Client: What is the target, and where is the site?

Consultant: It is a nitroreductase from Pontibacter, possibly one domain of it. The site combines helices and loops, with charged side chains beside nonpolar ones. All structures and binding effects here are computed, not measured.

Client: The target sequence is: MATSTENKIAVHQLIESRWSPRAFTNESVSEEQMETLFEAARWAPSAMNEQPWRFIYATKENREAFDKLFSCLVEGNSWAKNASALFITVAKKNYDFNGKLNSVALHDVGLATGNILLQATDMGLHVHLMGGYDAARAQVVLGIPEGFEPVAMGAVGYAGDPESLPEGLKTRELAPRQRKPLSELAFKGEWNQQ

The starting nanobody, our first parent, is: QVQLQESGGGLVQPGGSLRLSCAASGSGFEKYYVGWYRQDPGKGRELVALILKTGIGAYAGSVKGRFTISRDNAKNTVYLEMSSLKPEDTAVYYCNANRLLSEYESLDFWGQGTQVTVSS

Predicted complex (target, then binder):
């Protein structure tokens, strides 16, 4: 296997080191730590400064709230029951100033969520985002009102021992990190131009 | 495989109460999330109440404070206590037992439904 340490484009340590474990330790995450994550989210940019992101969360010490969040996850994400906290990201669909659809609301929620990931990494925490949840159930179970829609769920905690996972998930946890070549993602001037 | 039979529907005046029952047959009923859904003509089914495996109930905003879901695993039965009923609560009510297998697939078992009519 070829190794390459030359010509690597440098990025911030937090961006490079961030990763999404499924194995978590039993260590608790405090309310103050969760507030810090959402403070980081609060500083994301948004169209018209609309700030369309909302977050519903629970640490595992809030059993009822945690169980409600967990009930929204598909069985393939059952490992998340061992996280120290769960959250769901929610988008406000329309602009306040004219009532019209904010076509970039989900995009802007993604920017806020990206800040959460980096903030967590800086604090020695890890976040695993999940698309495997039932949005219609989340709407009802979490009391999300009309005009708002679920976007993604997340598990928060300290990285644990991959041996605690079922074999299929352990294999994924231990897999080498891979990224597509930059030439497949960034094009000069037109689609697929180099 | 789980089979579900609803009962307890009927005609009631506004402000009245009804108790719906969902009796299950088959094995493993305690391992499912169980919910009550309702359906207006021409619309999809909407989740009204869900009981978690721990016994905690969750409710749609339109019924919160008026409806209570409960579970008796010894009898394989889930109940929906409905109080302060409104004409808007008129619908066919369905019991559902489910497992969310993936983001594209759930295993769902439905009853045949029971009519609730709240006449003004």
């Amino acid at each position: 296997m070829a190794t390459s340490t030359e010509n690597k484009i440098a990025v911030h340590q937090l961006i490079e080191s961030r990763w999404s474990p499924r194995a978590f330790t039993n260590e608790s995450v405090s309310e103050e730590q969760m507030e810090t994550l959402f403070e980081a989210a609060r500083w994301a940019p948004s169209a018209m400064n609309e700030q369309p992101w909302r977050f519903i969360y629970a640490t595992k010490e809030n059993r009822e709230a945690f169980d409600k969040l967990f009930s929204c996850l598909v069985e393939g994400n059952s490992w998340a029951k061992n996280a120290s906290a769960l959250f769901i990201t929610v988008a406000k669909k329309n602009y306040d100033f004219n009532g019209k659809l904010n076509s970039v609301a989900l995009h802007d929620v993604g920017l806020a969520t990206g800040n959460i990931l980096l903030q967590a990494t800086d604090m020695g925490l890890h976040v695993h985002l999940m698309g495997g949840y039932d949005a219609a159930r989340a709407q009802v179970v979490l009391g999300i009102p009309e005009g708002f829609e679920p976007v993604a769920m997340g598990a928060v905690g300290y990285a644990g021992d991959p041996e605690s996972l079922p074999e299929g998930l352990k294999t994924r946890e231990l897999a080498p990190r891979q990224r597509k070549p930059l030439s497949e993602l960034a094009f000069k001037g037109e689609w697929n131009q180099q | 495989q789980v089979q579900l039979q609803e009962s307890g529907g009927g005609l009631v005046q506004p402000g009245g109460s009804l108790r719906l029952s969902c009796a299950a047959s088959g094995s493993g009923f305690e391992k499912y999330y169980v919910g009550w859904y309702r359906q207006d003509p021409g619309k999809g089914r909407e989740l009204v109440a869900l009981i978690l495996k721990t016994g905690i109930g969750a409710y749609a905003g339109s019924v919160k404070g008026r409806f209570t879901i409960s579970r008796d695993n010894a009898k394989n039965t889930v109940y929906l206590e409905m109080s302060s009923l409104k004409p808007e609560d008129t619908a066919v009510y369905y019991c559902n037992a489910n497992r969310l297998l993936s983001e594209y697939e759930s295993l769902d078992f439905w009853g045949q439904g029971t009519q609730v009519t709240v006449s003004s």

Numbering is sequential along each chain. The first round is Y33H/L50I/N98Y. Binder Tyr33 rests on target Ser71, while Leu50 contacts target Arg137 and Asn98 hydrogen-bonds to it. Should I prioritize this variant?

Consultant: Yes, predicted binding rises, so it becomes the parent. His33 only grazes Ser71, but Ile50 reaches target Val141 as well as Arg137. Tyr98 and framework Leu47 lie against that arginine, and framework Tyr37 hydrogen-bonds to it. Enclosing Arg137 may help, though no single replacement can take the credit.

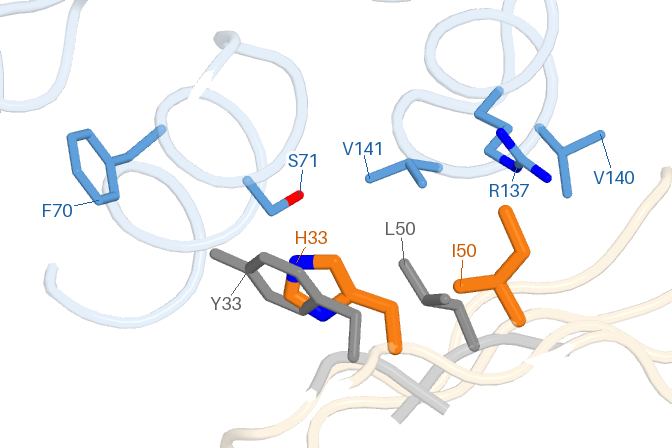
L50I and Y33H near target Ser71, Arg137 and Val141, with old side chains gray, new ones orange and target residues blue. Dashes in these pictures mark polar contacts in a single prediction; only those that persist from model to model count as bonds in the text.

Client: Binder Gly57 skims target Lys68, and Ala58 sits against target Val141. Does G57Y/A58T compromise binding?

Consultant: Yes, severely, in the prediction. No reliable binding arrangement emerges. Both replacements add bulk, which may crowd this part of CDR2.

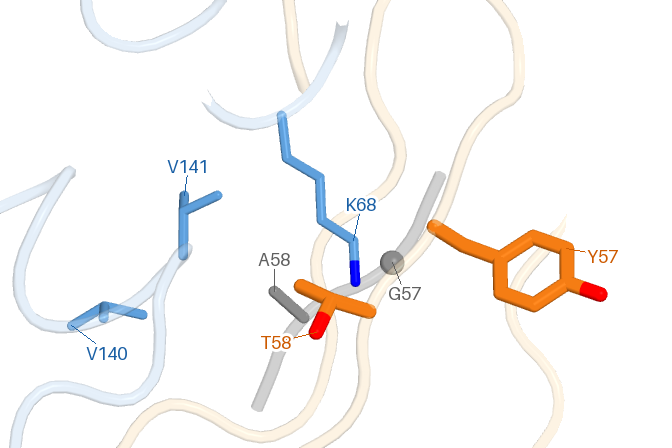
A58T and G57Y near target Lys68, Val140 and Val141.

Client: In CDR3, Tyr98 leans on target Arg137 and Arg99 forms a salt bridge with target Glu75. Does Y98L/R99K cost us anything?

Consultant: Yes, much of the predicted binding is lost, and the binder's placement becomes uncertain. Lysine keeps the charge, so its shorter reach or the missing aromatic ring may be responsible.

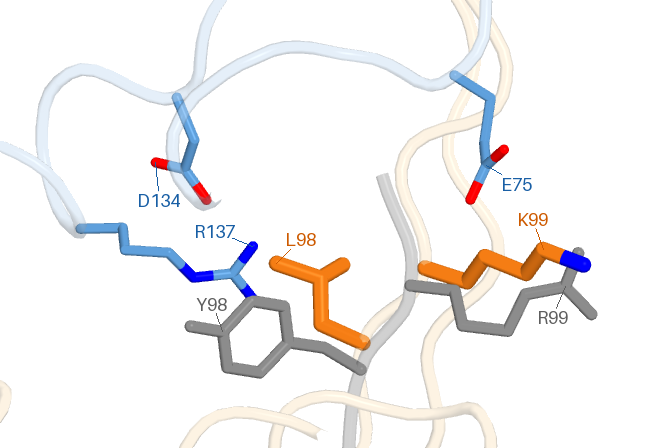
Y98L and R99K near target Glu75, Asp134 and Arg137.

Client: Binder Ile56 lies against target Glu64 and Lys68, while Ser102 brushes target Val74. Would I56T/S102G be a gain or a loss?

Consultant: A large predicted loss, with no dependable model of the complex. Threonine offers less nonpolar surface to those long side chains, and glycine may loosen CDR3.

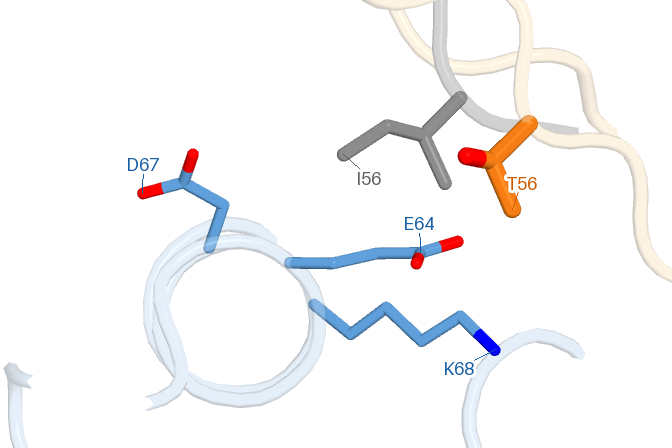
I56T near target Glu64, Asp67 and Lys68.

Client: Binder Ile50 touches target Arg137 and Val141; Tyr59 and Ser102 just reach target Val140 and Val74, respectively. Would I50L/Y59F/S102Q strengthen the grip?

Consultant: No, the modelled grip weakens. Leu50 keeps Val141 but loses Arg137, while Phe59 and Gln102 stay peripheral. Isoleucine's branching may fit better here.

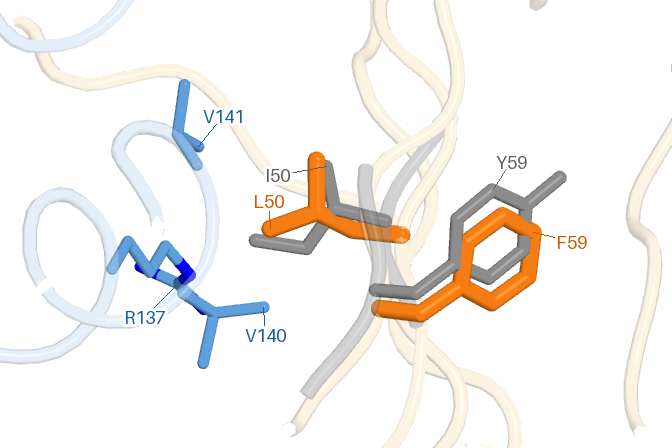
I50L and Y59F near target Arg137, Val140 and Val141.

Client: A58M/Y59M/Y98H changes the binder residues resting on target Val141, grazing Val140 and covering Arg137, respectively. Does it hold on as well as the parent?

Consultant: No, it is expected to hold far less well, and no convincing complex forms. Met58 may be too long, or histidine too small to stand in for Tyr98.

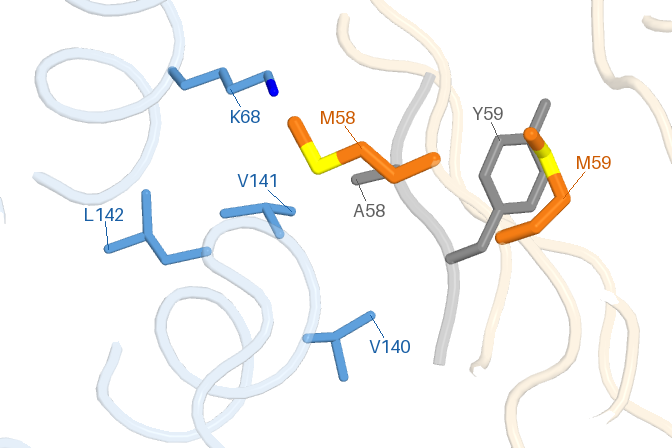
A58M and Y59M near target Lys68, Val140 and Val141.

Client: Binder Ile56 meets target Glu64 and Lys68, and Glu103 lies over target Gly131 and Gly132. Should I prioritize I56G/E103D?

Consultant: No, predicted binding falls sharply. Gly56 makes no lasting contact, and Asp103 only skims target Val74 and Gly132. Shortening both side chains probably uncovers useful surface.

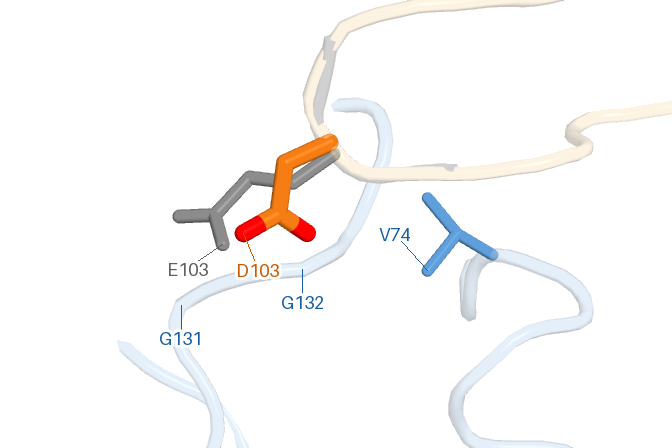
E103D near target Val74, Gly131 and Gly132.

Client: Binder Leu52 contacts target Lys68 and Ser71, with Tyr59 at the fringe by target Val140. Does L52I/Y59V compromise binding?

Consultant: No, it is a predicted improvement and the new parent. Ile52 adds target Asp67, and binder His33 settles against Ser71. Val59 remains marginal, so a closer fit at 52 is the likelier explanation.

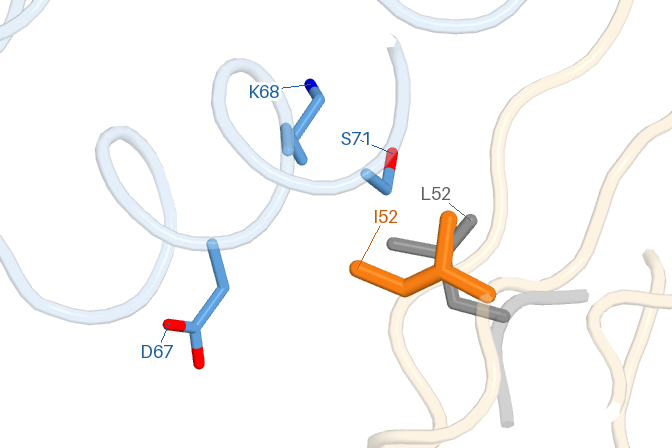
L52I near target Asp67, Lys68 and Ser71.

Client: Binder Thr54 brushes target Asp67, and Ala58 rests on target Val141. Does T54V/A58S cost us anything?

Consultant: No, it gains predicted binding and is carried forward. Val54 presses against Asp67. Ser58 keeps the Val141 contact and hydrogen-bonds to its backbone, plausibly because it supplies a hydroxyl with little bulk. Either replacement could contribute.

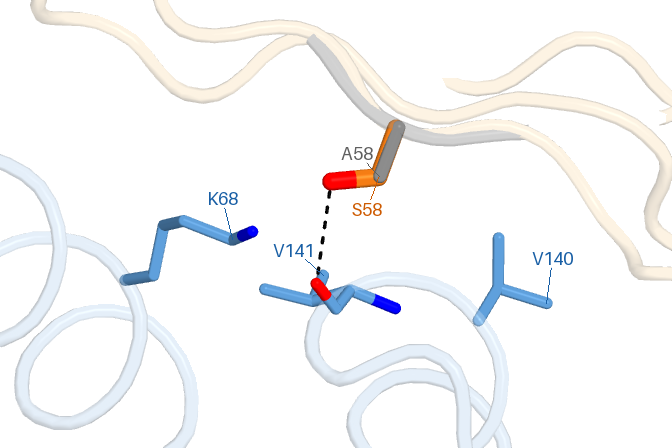
A58S near target Lys68, Val140 and Val141.

Client: Binder Ile52 spans target Asp67, Lys68 and Ser71, Val59 grazes target Val140, and Tyr98 covers target Arg137. Would I52L/V59Y/Y98R be a gain or a loss?

Consultant: A heavy loss, as modelled. Leu52 gives up Asp67. Arg98 forms a salt bridge with target Asp134, but binder Tyr37 and Leu47 lose Arg137, and Ile50 loses target Val141. A positive charge beside Arg137 may disturb that cluster.

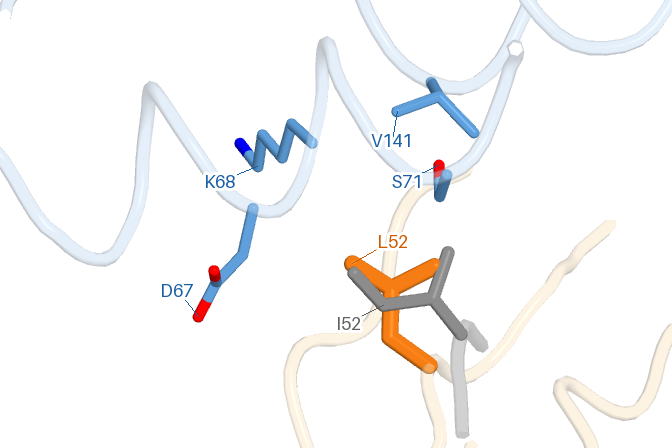
I52L near target Asp67, Lys68 and Ser71.

Client: Next is I52N/L100V. Besides Ile52's contacts on the helix, binder Leu100 nestles against target Cys72, Val74 and Asp134, and bonds backbone to backbone with Glu75. Would this strengthen the grip?

Consultant: No, the predicted grip is far weaker, with no trustworthy placement. Polar asparagine and shorter valine may both sacrifice nonpolar packing.

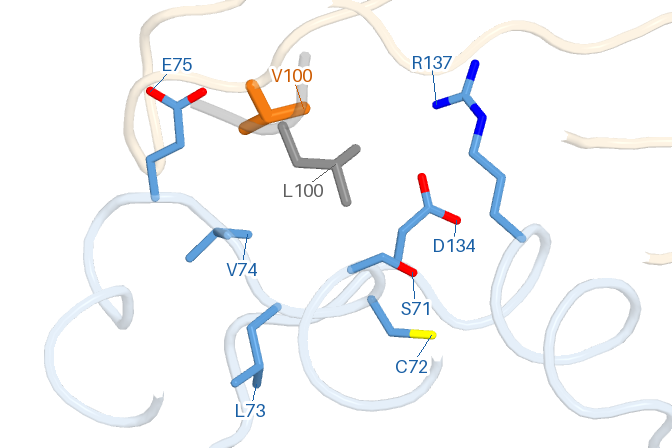
L100V, laid onto the parent's pose, near target Cys72, Val74, Glu75 and Asp134.

Client: Binder Asn96 hydrogen-bonds to target Arg137, and Arg99 pairs with target Glu75. Does N96W/R99Y hold on as well as the parent?

Consultant: No, far less well in the prediction. Both rings touch the same partners, but the hydrogen bond and salt bridge vanish, as does binder Tyr37's bond to Arg137. Packing apparently cannot replace these polar links.

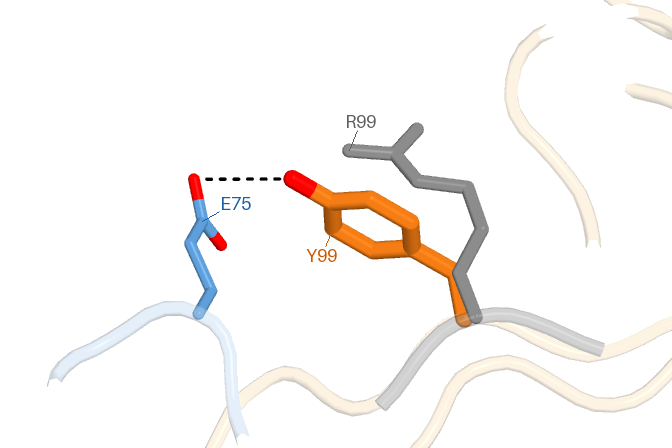
R99Y near target Glu75.

Client: Binder Ile52 covers target Asp67, Lys68 and Ser71, while Leu101 skims target Val74, Glu75 and Gly76. Should I prioritize I52T/L101T?

Consultant: No, expected binding drops steeply. Thr52 keeps only Ser71, and Thr101 slips off Val74. Binder Ile56 picks up Asp67 as Val54 loses it. Branching alone seems insufficient at 52 without isoleucine's nonpolar bulk.

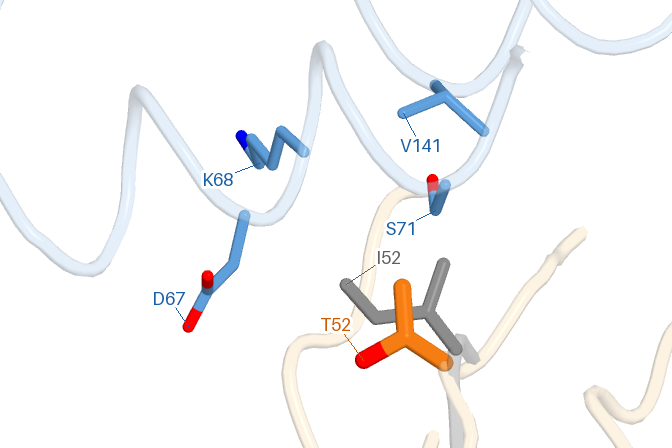
I52T near target Asp67, Lys68 and Ser71.

Client: Binder Ser58 bonds to the backbone of target Val141, and Tyr98 lies on target Arg137. Does S58R/Y98I compromise binding?

Consultant: Yes, greatly by prediction, leaving no credible arrangement. Arginine may overfill the space at 58, and isoleucine lacks tyrosine's flat face.

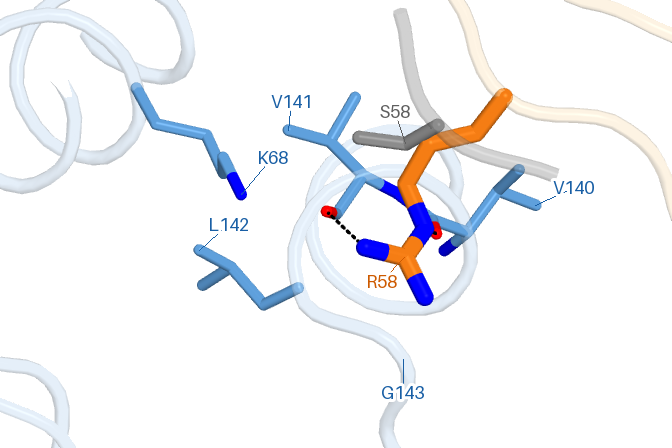
S58R near target Lys68, Val140 and Val141.

Client: S58V/L100K replaces that same serine and the leucine against target Cys72, Val74 and Asp134. Does it cost us anything?

Consultant: Yes, predicted binding is lost. Val58 touches target Lys68 and Val141 but drops the hydrogen bond. Lys100 keeps its backbone bond to target Glu75 but loses Cys72. Binder Leu101 gains backbone bonds to target Glu75 and Gly76, apparently without making up the difference.

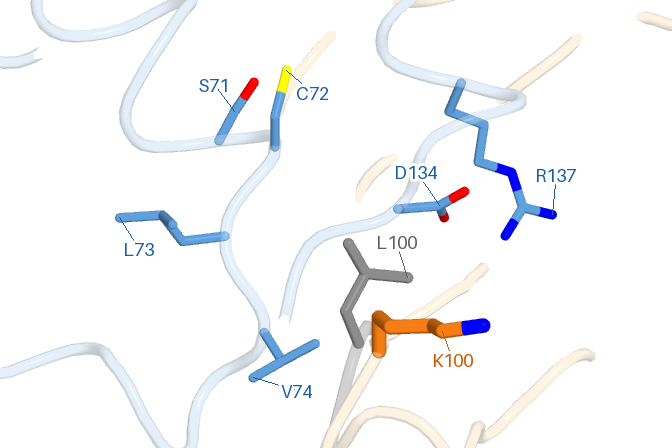
L100K near target Cys72, Val74 and Asp134.

Client: Binder Ile56 contacts target Glu64 and Lys68, Glu103 covers target Gly131 and Gly132, and Asp108 forms a salt bridge with target Arg137. Would I56L/E103D/D108G be a gain or a loss?

Consultant: A large computed loss. Leu56 keeps its partners, but Asp103 makes only glancing contact, Gly108 abandons Arg137, and binder Leu100 loses target Cys72. The CDR3 replacements are therefore the likelier cause.

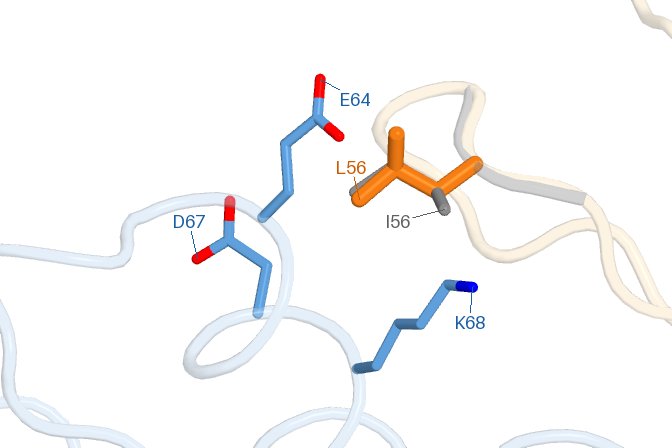
I56L near target Glu64, Asp67 and Lys68.

Client: Which design is best overall?

Consultant: The one carrying Y33H/L50I/L52I/T54V/A58S/Y59V/N98Y. It is predicted to bind far better than the start, with a confidently modelled interface.

Its sequence is: QVQLQESGGGLVQPGGSLRLSCAASGSGFEKYHVGWYRQDPGKGRELVAIIIKVGIGSVAGSVKGRFTISRDNAKNTVYLEMSSLKPEDTAVYYCNAYRLLSEYESLDFWGQGTQVTVSS

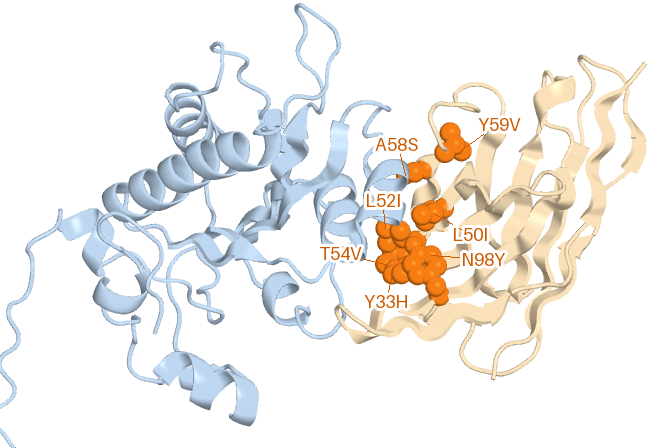
The final complex, with the target pale blue, the binder pale orange and side chains that differ from the start as orange spheres.

Client: So what does this target want from a binder?

Consultant: The predictions favor surrounding target Arg137 with packing from binder Leu47, Ile50 and aromatic Tyr98, hydrogen bonds from Tyr37 and Asn96, and a negative charge at Asp108.

Along the target helix from Glu64 to Ser71, they favor branched, nonpolar Ile52, Val54 and Ile56, with His33 alongside. Binder position 58 suits a small residue, preferably serine bonding to target Val141's backbone, while 59 is peripheral. In CDR3, they favor Arg99 pairing with target Glu75, Leu100 against target Cys72 and Val74, and Glu103 reaching target Gly131 and Gly132.

They disfavor bulk at 57 and 58, small or polar residues at 52 and 56, giving up Tyr98, shortening Glu103 and removing the salt bridges. Since replacements always come in groups, each of these preferences remains an inference.